A binding site that mixes exposed hydrocarbon with positive charge poses a twofold problem: a partner must cover the nonpolar side chains without stranding the charged ones away from water. The target here, a STAS/SEC14 domain-containing protein from Polyangium, presented such a surface on its helices, and the binder was an antibody Fv. Every structure and binding effect described below was computed, and none was measured.

Target sequence: MQHDTPHIVAIGPAHRLTFEPPDLVVLSWNGEVEPEHMRAFYDVLADVSGGRQLLVLLDMTRTIEPGSKTRKMAVEDPRTQLMGALALVNASFRMRVIVTMMDKAVSIFRGQTRRTTCFDDERAAREWLATQRPHLSRIDLASAS

Starting Fv: VH: QVQLVQSGAEVKKPGSSVKVSCKASGYTFSDYSLHWVRQAPGQGLEWIGYIYPLYDLTEYNQKFKDKATITADESTNTAYMELSSLRSEDTAVYYCARLDLISGYWGQGTLVTVSS VL: DIQMTQSPSTLSASVGDRVTITCSASSSVSDLHWYQQKPGKAPKLLIYTADKLQSGVPARFSGSGSGTEFTLTISSLQPDDFATYYCHQDQGIPSTFGQGTKVEVK

In silico complex, binder last:
């Protein structure tokens, strides 16, 4: 019931998350992403997932490169596995490198390959994410801890 | 400007070991994996392994798992590769590199010659 | 292990020629790159992720392909392009290179 309704979640003072049922999360990272913001994002993913992976769109138009603590936490938290497909919109060159390195680390730690693709256009990102929906799987995070 | 500067050439006897260094500058050392690649004379490129300091993660090509040990010292922004039980077929140029998708930065190479 | 097989091993060409080098992977890869290497020098990245041109690399270089079959093309060979070329996958462990393709003067 609660997961059948689109709703907006504030993360810190600047970041904005929109959940679009049944399985799409749209997140704008506006400015610097601190470890507590990443943790709050993962809290939302766990809340809306129902034990299944989600489609995630990151709008990175205003994103400042996250620091080492945020990147470390983002990779090491097992809830990172809830992102089944990840679309980056307007990611800078350096952000594309950073996310690629994070994805490789996640693959090694979790034995999981996350599908990540970059776009200059939100419409293209949404179309691609829709093609990824059949590949979403269920995730049992209790055994990942 | 990203730079990877390696230690100088080495001449070693069979059965000994060698430790090659790679000092990084121009970027945050812990944030990127650093790879080791070798090239024997007249041969192609062969991946040895990497270290990713941020995650304390080290991975090896199975071929080199008992030959190479990769470490890093974050206080000096320096990676190391130690080769043990050297044999003549270990004679090669050894490179350190950031092989991330879109950076492609390489050290100048370190020639290790193993001869009696 | 993902095996990377390049063809041809050696290619003789003249300035102005269109040069095509192929790389075949033993299983599907999405993370394929092309390097140029000249004698006594470290490899230089030309193309990343199959078809994206690295900054500072001339537009005569291009890459194409997906899955298991990839191509590097030099549209009009220049004197600076006589070198050895390697494809590289960095998707799995171990990361692997092709055997190399030497492009030499005809």
């Amino acid at each position: 019931m609660q997961h059948d309704t689109p709703h907006i979640v504030a993360i810190g003072p600047a970041h904005r998350l929109t959940f679009e049922p049944p399985d799409l999360v749209v997140l704008s990272w506006n400015g610097e992403v601190e470890p507590e913001h990443m943790r709050a994002f993962y809290d939302v993913l766990a809340d809306v997932s129902g034990g299944r992976q989600l489609l995630v769109l990151l709008d990175m138009t205003r994103t400042i490169e996250p620091g080492s603590k945020t990147r470390k936490m983002a990779v090491e938290d097992p809830r990172t596995q809830l992102m089944g497909a990840l679309a980056l919109v307007n990611a800078s060159f350096r952000m594309r490198v950073i996310v690629t390195m994070m994805d490789k680390a996640v693959s090694i730690f979790r034995g999981q390959t996350r599908r990540t693709t970059c776009f200059d256009d939100e419409r293209a990102a949404r179309e691609w994410l829709a093609t990824q929906r059949p590949h979403l799987s269920r995730i049992d995070l209790a055994s990942a801890s | 400007q990203v730079q990877l500067v390696q230690s100088g050439a080495e001449v070693k006897k069979p059965g000994s070991s060698v430790k090659v260094s790679c000092k990084a500058s121009g970027y945050t050392f812990s944030d990127y994996s650093l790879h080791w690649v070798r090239q024997a004379p007249g041969q192609g490129l062969e991946w040895i392994g990497y270290i990713y300091p941020l995650y304390d993660l080290t991975e090896y090509n199975q071929k080199f798992k008992d030959k190479a040990t990769i470490t890093a010292d974050e206080s000096t922004n320096t990676a190391y590769m130690e080769l043990s039980s050297l044999r003549s077929e270990d004679t090669a140029v050894y490179y350190c590199a950031r092989l991330d998708l879109i950076s492609g930065y390489w050290g100048q190479g370190t020639l290790v010659t193993v001869s009696s | 292990d993902i095996q990377m097989t390049q063809s041809p091993s050696t290619l003789s060409a003249s300035v102005g020629d269109r040069v095509t080098i192929t790389c075949s992977a033993s299983s599907s890869v999405s993370d394929l790159h092309w390097y140029q290497q000249k004698p006594g020098k470290a490899p230089k990245l030309l193309i990343y992720t199959a078809d994206k041109l690295q900054s500072g690399v001339p537009a005569r270089f291009s890459g194409s392909g997906s899955g298991t079959e990839f191509t590097l093309t030099i549209s009009s060979l220049q004197p600076d392009d006589f070198a050895t070329y390697y494809c590289h996958q960095d998707q799995g462990i171990p990361s692997t290179f092709g055997q190399g393709t030497k492009v030499e003067v005809k």

Binder residues carry the prefix H: or L: for the heavy or light chain, numbered sequentially along each, and target residues have no prefix. The site's nonpolar residues included V75, F93, V97, M101, A105, I108 and F109, bordered by the basic R71, K72, R94 and K104.

The first mutant combined H:L57I in CDR-H2 with L:I93Y in CDR-L3. The leucine had rested against I108, which the light-chain isoleucine only grazed. With both edits, the target was predicted to find the Fv a looser partner than the starting design. The complex could not be modelled with confidence, and neither edit could be blamed alone.

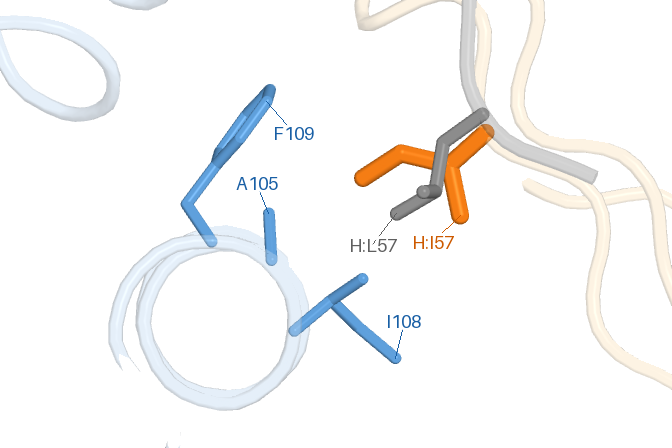
The H:L57I edit near A105, I108 and F109, with the old side chain in gray, the new one in orange and target residues in blue. In every panel, a dashed line is a polar contact in that particular model; only those that persist from model to model count as bonds in the text.

H:S33F replaced a CDR-H1 serine that lightly brushed M101. Modelled with the target, this mutant seemed a weaker binder. No reliable pose emerged, although a phenyl ring may simply have needed more room than the serine occupied.

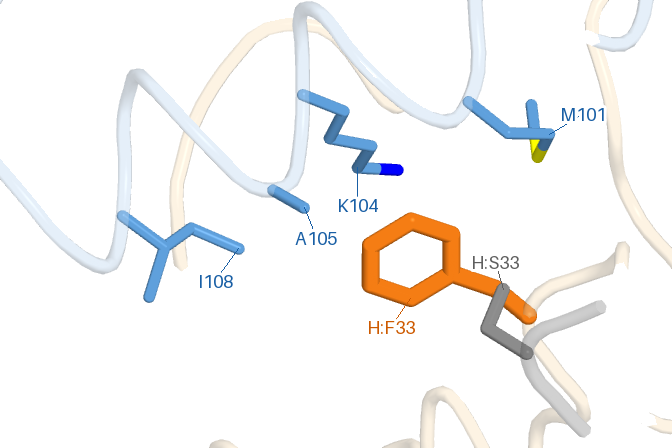
The H:S33F edit with M101, K104, A105 and I108.

H:Y50N in CDR-H2 and L:I93V together shortened two side chains that had each just reached I108. Relative to the starting design, the pair greatly strengthened the predicted association, and the mutant became the best design so far. Neither new residue held a steady target contact. Instead, H:Y52 gained packing against K104 and I108, and H:D31 formed a salt bridge with R94. Hydrogen bonds to S68 and K72 were lost, as was the contact of H:Y55 with F109. Removing bulk may have let the loops settle differently, though this mutant could not apportion the credit.

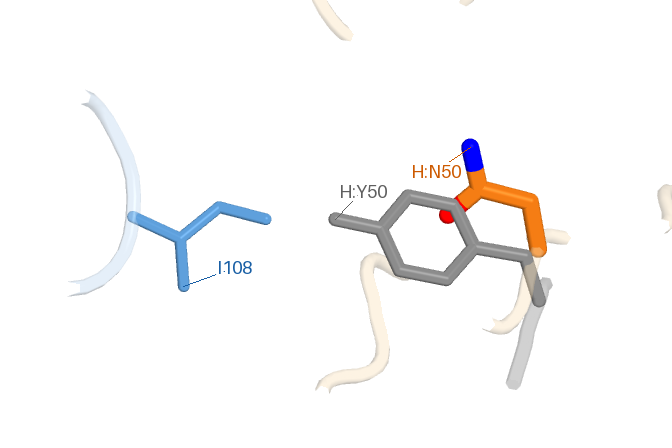
The H:Y50N edit beside I108.

H:S33F was then made in this new background, where the serine still only skimmed M101. The mutant was predicted to bind far less tightly than the best design so far. It again lacked a trustworthy pose, suggesting that the shorter side chains elsewhere had made no room for the ring.

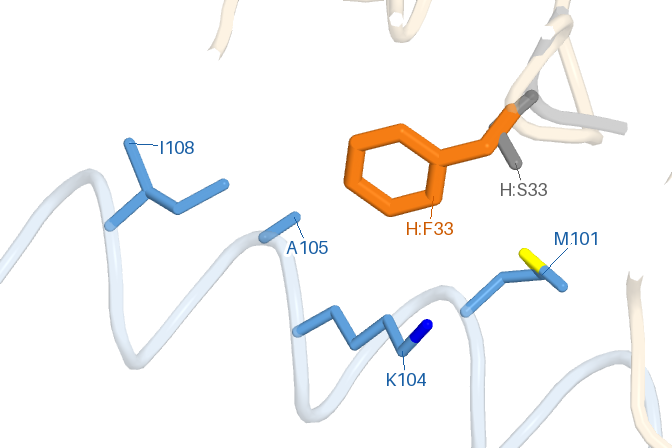
Position H:33 changed from serine to phenylalanine, shown with M101, K104, A105 and I108.

The next mutant paired H:Y32D with H:Y55F. H:Y32, in CDR-H1, had hydrogen-bonded to R94 and lain against V97, while H:Y55, in CDR-H2, had covered K72, V75 and A105. Predicted binding was impaired. The aspartate made a salt bridge with R94 but gave up V97, and the phenylalanine kept its predecessor's contacts and added F109. H:R98 also came close to the like-charged R94. That repulsion and the lost packing may have outweighed the gains, but the two edits were not separated.

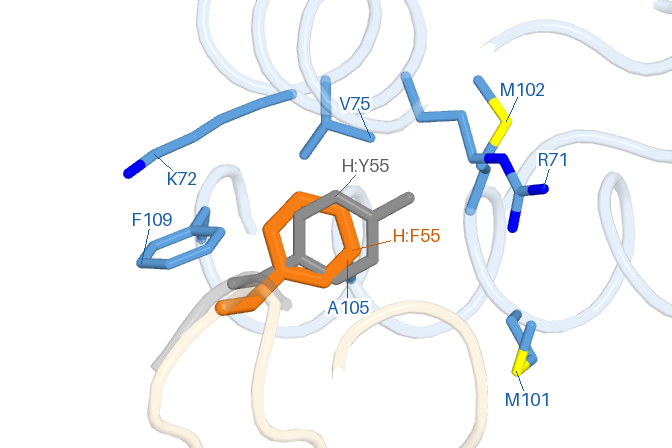
The H:Y55F edit among R71, K72, V75, M101, M102, A105 and F109.

L:P94R exchanged a CDR-L3 proline that had no lasting contact with the target. The target was expected to find this mutant a tighter partner, and it became the best design so far. The arginine made no steady contact either, but its neighbour L:V93 now packed against I108. The benefit was therefore probably indirect, perhaps arising because the loop was freed from proline's backbone constraint.

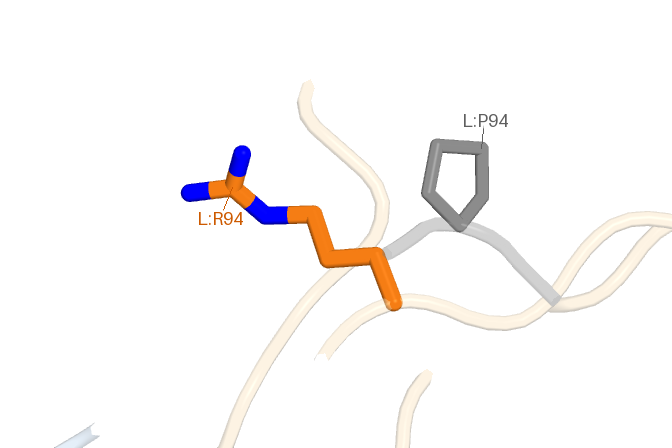
The L:P94R edit, with no target residue close enough to be drawn.

With that arginine in place, H:S33F once more replaced the serine at the edge of M101. The modelled mutant appeared a much weaker binder. Its pose remained uncertain, but the same result in three backgrounds pointed to a position intolerant of a large ring.

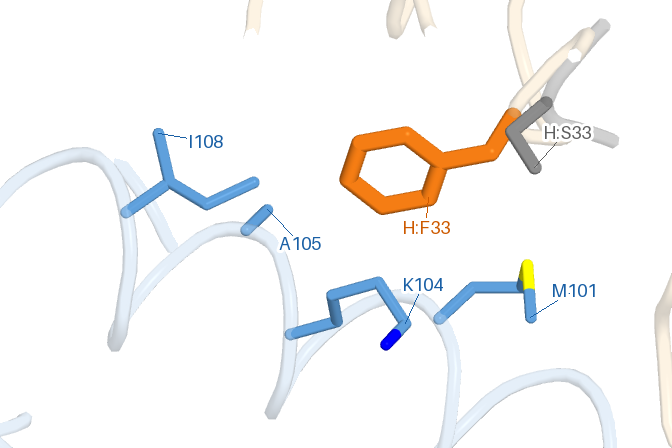
The H:S33F edit in the L:R94 background, with M101, K104, A105 and I108.

L:V93Y enlarged the valine that now leaned on I108. Relative to the best design so far, it weakened the computed association. The tyrosine touched both S107 and I108, so contact alone did not explain the loss. A compact aliphatic group may have fitted this edge of the site more comfortably.

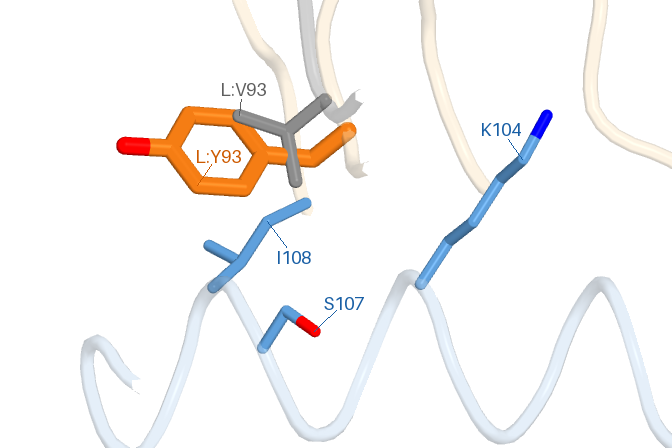
The L:V93Y edit with K104, S107 and I108.

H:L57I was next made alone, at a leucine that by now lay against A105, I108 and F109. This mutant was predicted to bind less tightly. Isoleucine reached the same three residues, which suggested a problem of shape: branching at the β-carbon moves bulk toward the backbone, where space may have been short.

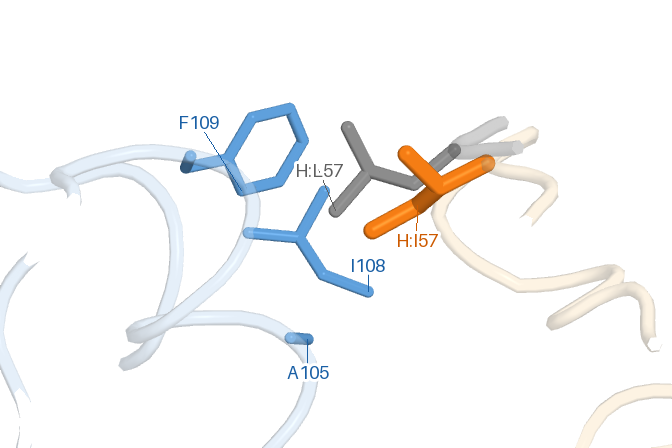
The H:L57I edit against A105, I108 and F109.

H:L101Y altered a CDR-H3 leucine that sat on F93 and V97. Predicted binding was essentially preserved, and the edit was not carried forward. Tyrosine covered the same pair, so this patch seemed to accept either aliphatic or aromatic packing.

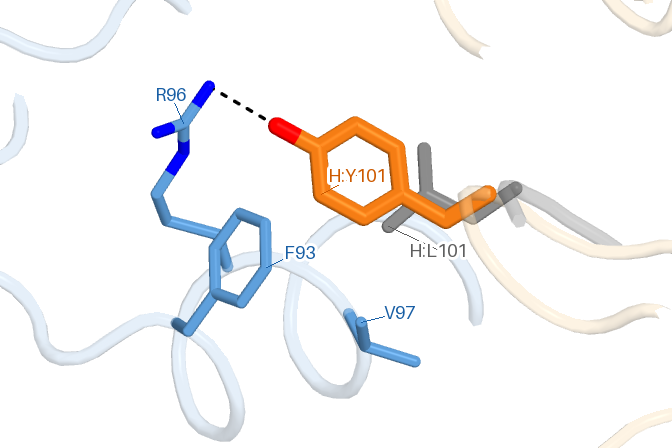
The H:L101Y edit with F93, R96 and V97.

H:D31S removed a CDR-H1 carboxylate that formed salt bridges with R71 and R94 while lying near the acidic E65. The target was expected to find the mutant a looser partner. Serine offered only a hydrogen bond to R71, although H:I102 gained contact with V97. Pairing with two arginines was apparently worth more than relief from one nearby negative charge.

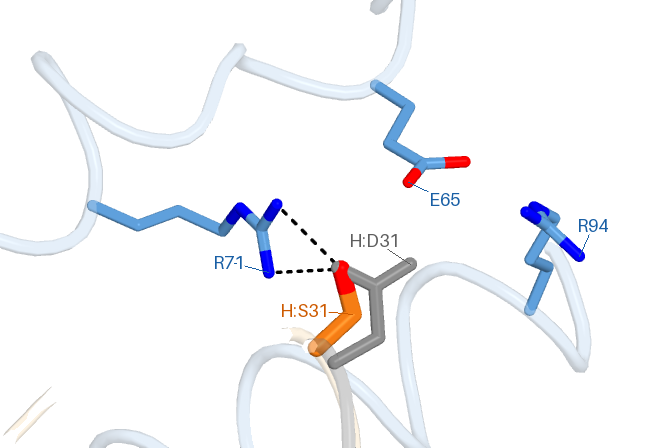
The H:D31S edit with E65, R71 and R94.

H:N50Y restored the original tyrosine in place of an asparagine that had no steady hold on the target. In the modelled complex, this mutant seemed a far weaker binder. The tyrosine packed against K104 and I108, while H:Y52 lost exactly those contacts, implying that the two rings competed for one surface. The reversal also suggested that H:Y50N had supplied much of the earlier gain.

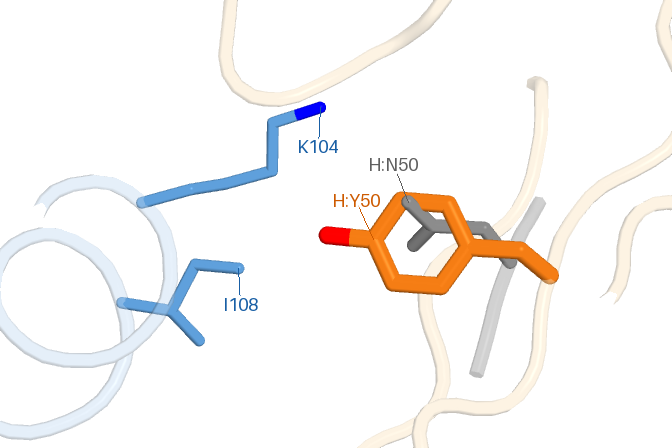
The H:N50Y edit beside K104 and I108.

H:Y52A truncated the CDR-H2 ring that spanned M101, K104 and I108. Relative to the best design so far, it weakened the predicted association. Alanine made no consistent contact, H:Y55 slipped from K72, and H:D100 left M101. New packing of H:Y32 on R94 did not compensate. The ring probably both covered the helix and helped position its neighbours.

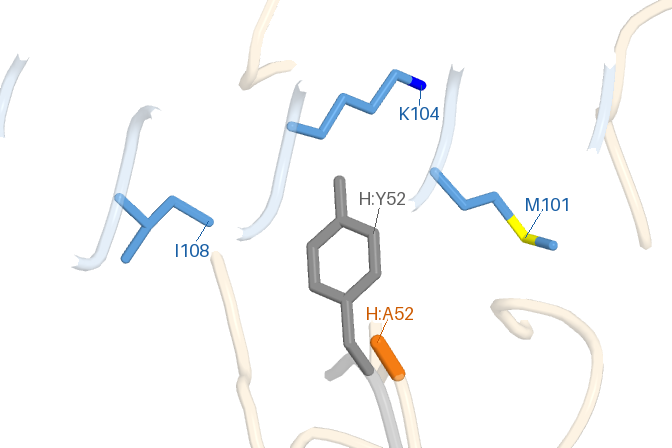
The H:Y52A edit with M101, K104 and I108.

L:S30E placed an acid at a CDR-L1 position where serine had made no regular target contact. The mutant was predicted to bind about as tightly as the best design so far, and was set aside. The glutamate found no steady partner. Elsewhere, L:D31 paired with R96 and H:L54 met K72, while H:Y52 lost K104, shifts that may have roughly cancelled.

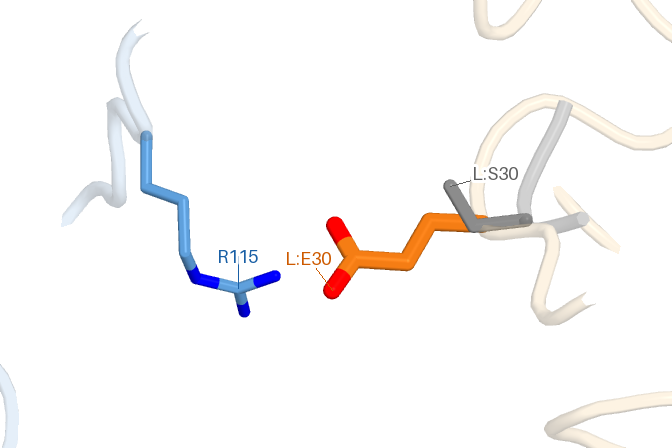
The L:S30E edit with R115.

H:N50Y and H:L57I were then combined, replacing the asparagine that stood clear of the target and the leucine on A105, I108 and F109. Predicted binding was severely impaired. Isoleucine kept those three contacts, but the tyrosine merely grazed K104 and I108. H:Y52 lost K104 and H:D31 lost its bridge to R94, despite new contacts for H:Y55 and L:D31. Each edit had been unfavorable alone, and neither appeared to rescue the other.

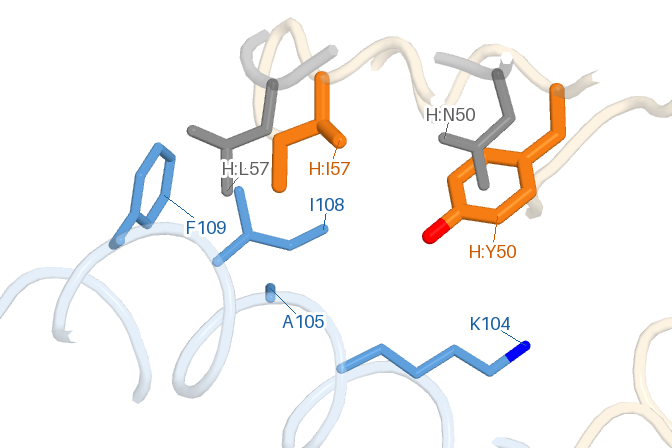
The H:L57I and H:N50Y edits with K104, A105, I108 and F109.

H:L57F substituted an aromatic ring for the same leucine against A105, I108 and F109. The target was expected to find this mutant a much looser partner. Phenylalanine retained only I108, while H:Y32 gained contact with R94. The ring was probably too large to settle against all three residues.

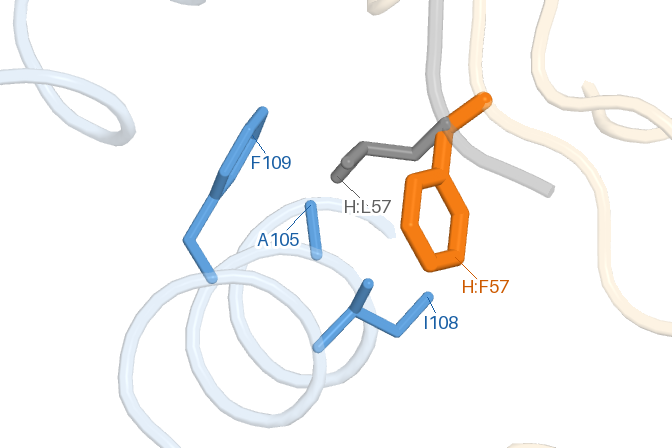
The H:L57F edit near A105, I108 and F109.

H:L57A cut that leucine, with its three nonpolar contacts, back to a methyl group. Modelled with the target, the mutant seemed a stronger binder and became the best design so far. Alanine still touched A105, I108 and F109. H:L54 gained K72 and H:Y55 gained R71 and M101, although H:Y32 lost M101. The smaller residue probably let CDR-H2 lie closer to the helices, consistent with the poorer results for isoleucine and phenylalanine.

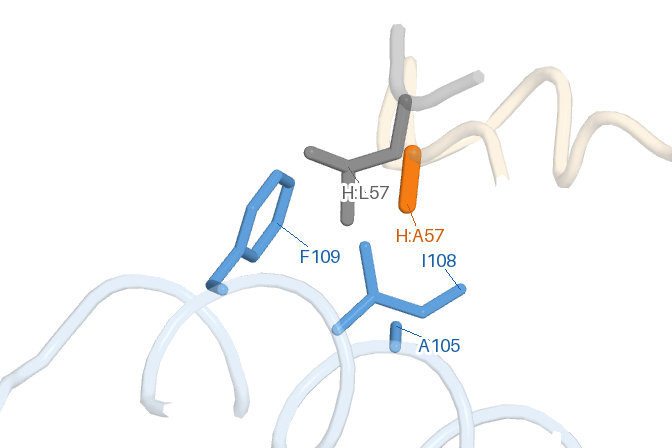
The H:L57A edit against A105, I108 and F109.

This mutant was the best design overall, carrying H:Y50N, H:L57A, L:I93V and L:P94R. It was predicted to bind far more strongly than the starting Fv, with a confidently modelled interface.

Final Fv: VH: QVQLVQSGAEVKKPGSSVKVSCKASGYTFSDYSLHWVRQAPGQGLEWIGNIYPLYDATEYNQKFKDKATITADESTNTAYMELSSLRSEDTAVYYCARLDLISGYWGQGTLVTVSS VL: DIQMTQSPSTLSASVGDRVTITCSASSSVSDLHWYQQKPGKAPKLLIYTADKLQSGVPARFSGSGSGTEFTLTISSLQPDDFATYYCHQDQGVRSTFGQGTKVEVK

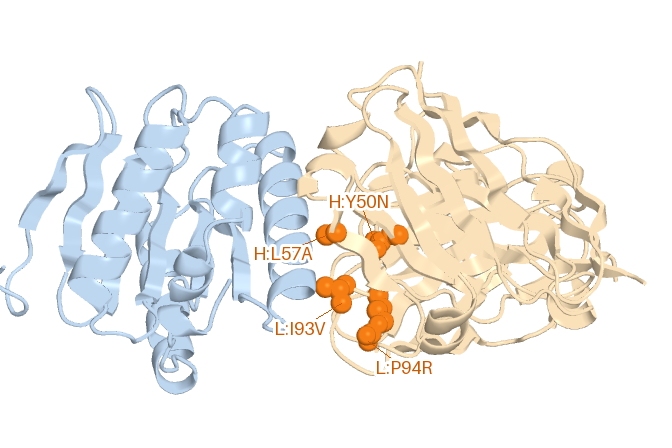
The whole final complex, with the target in pale blue, the binder in pale orange and side chains that differ from the start as orange spheres.

Against this target, the predictions favored a few well-placed rings with small residues around them. CDR-H2 carried much of the interface, with H:Y52 across M101, K104 and I108, and H:Y55 reaching from R71, K72 and V75 to M101, M102, A105 and F109. These were best accompanied by asparagine at H:50, alanine at H:57 and serine at H:33. The basic rim was met by acids, H:D31 between R71 and R94 and L:D90 at K104, though only the former was tested by an edit. The F93 and V97 patch accepted leucine or tyrosine at H:101, while CDR-L3 did best with valine at L:93 and arginine in place of proline at L:94. The predictions argued against removing the H:52 ring or the H:31 charge, against β-branching at H:57, and against aromatic bulk at H:33, H:50, H:57 or L:93, even where the larger side chain touched more of the target.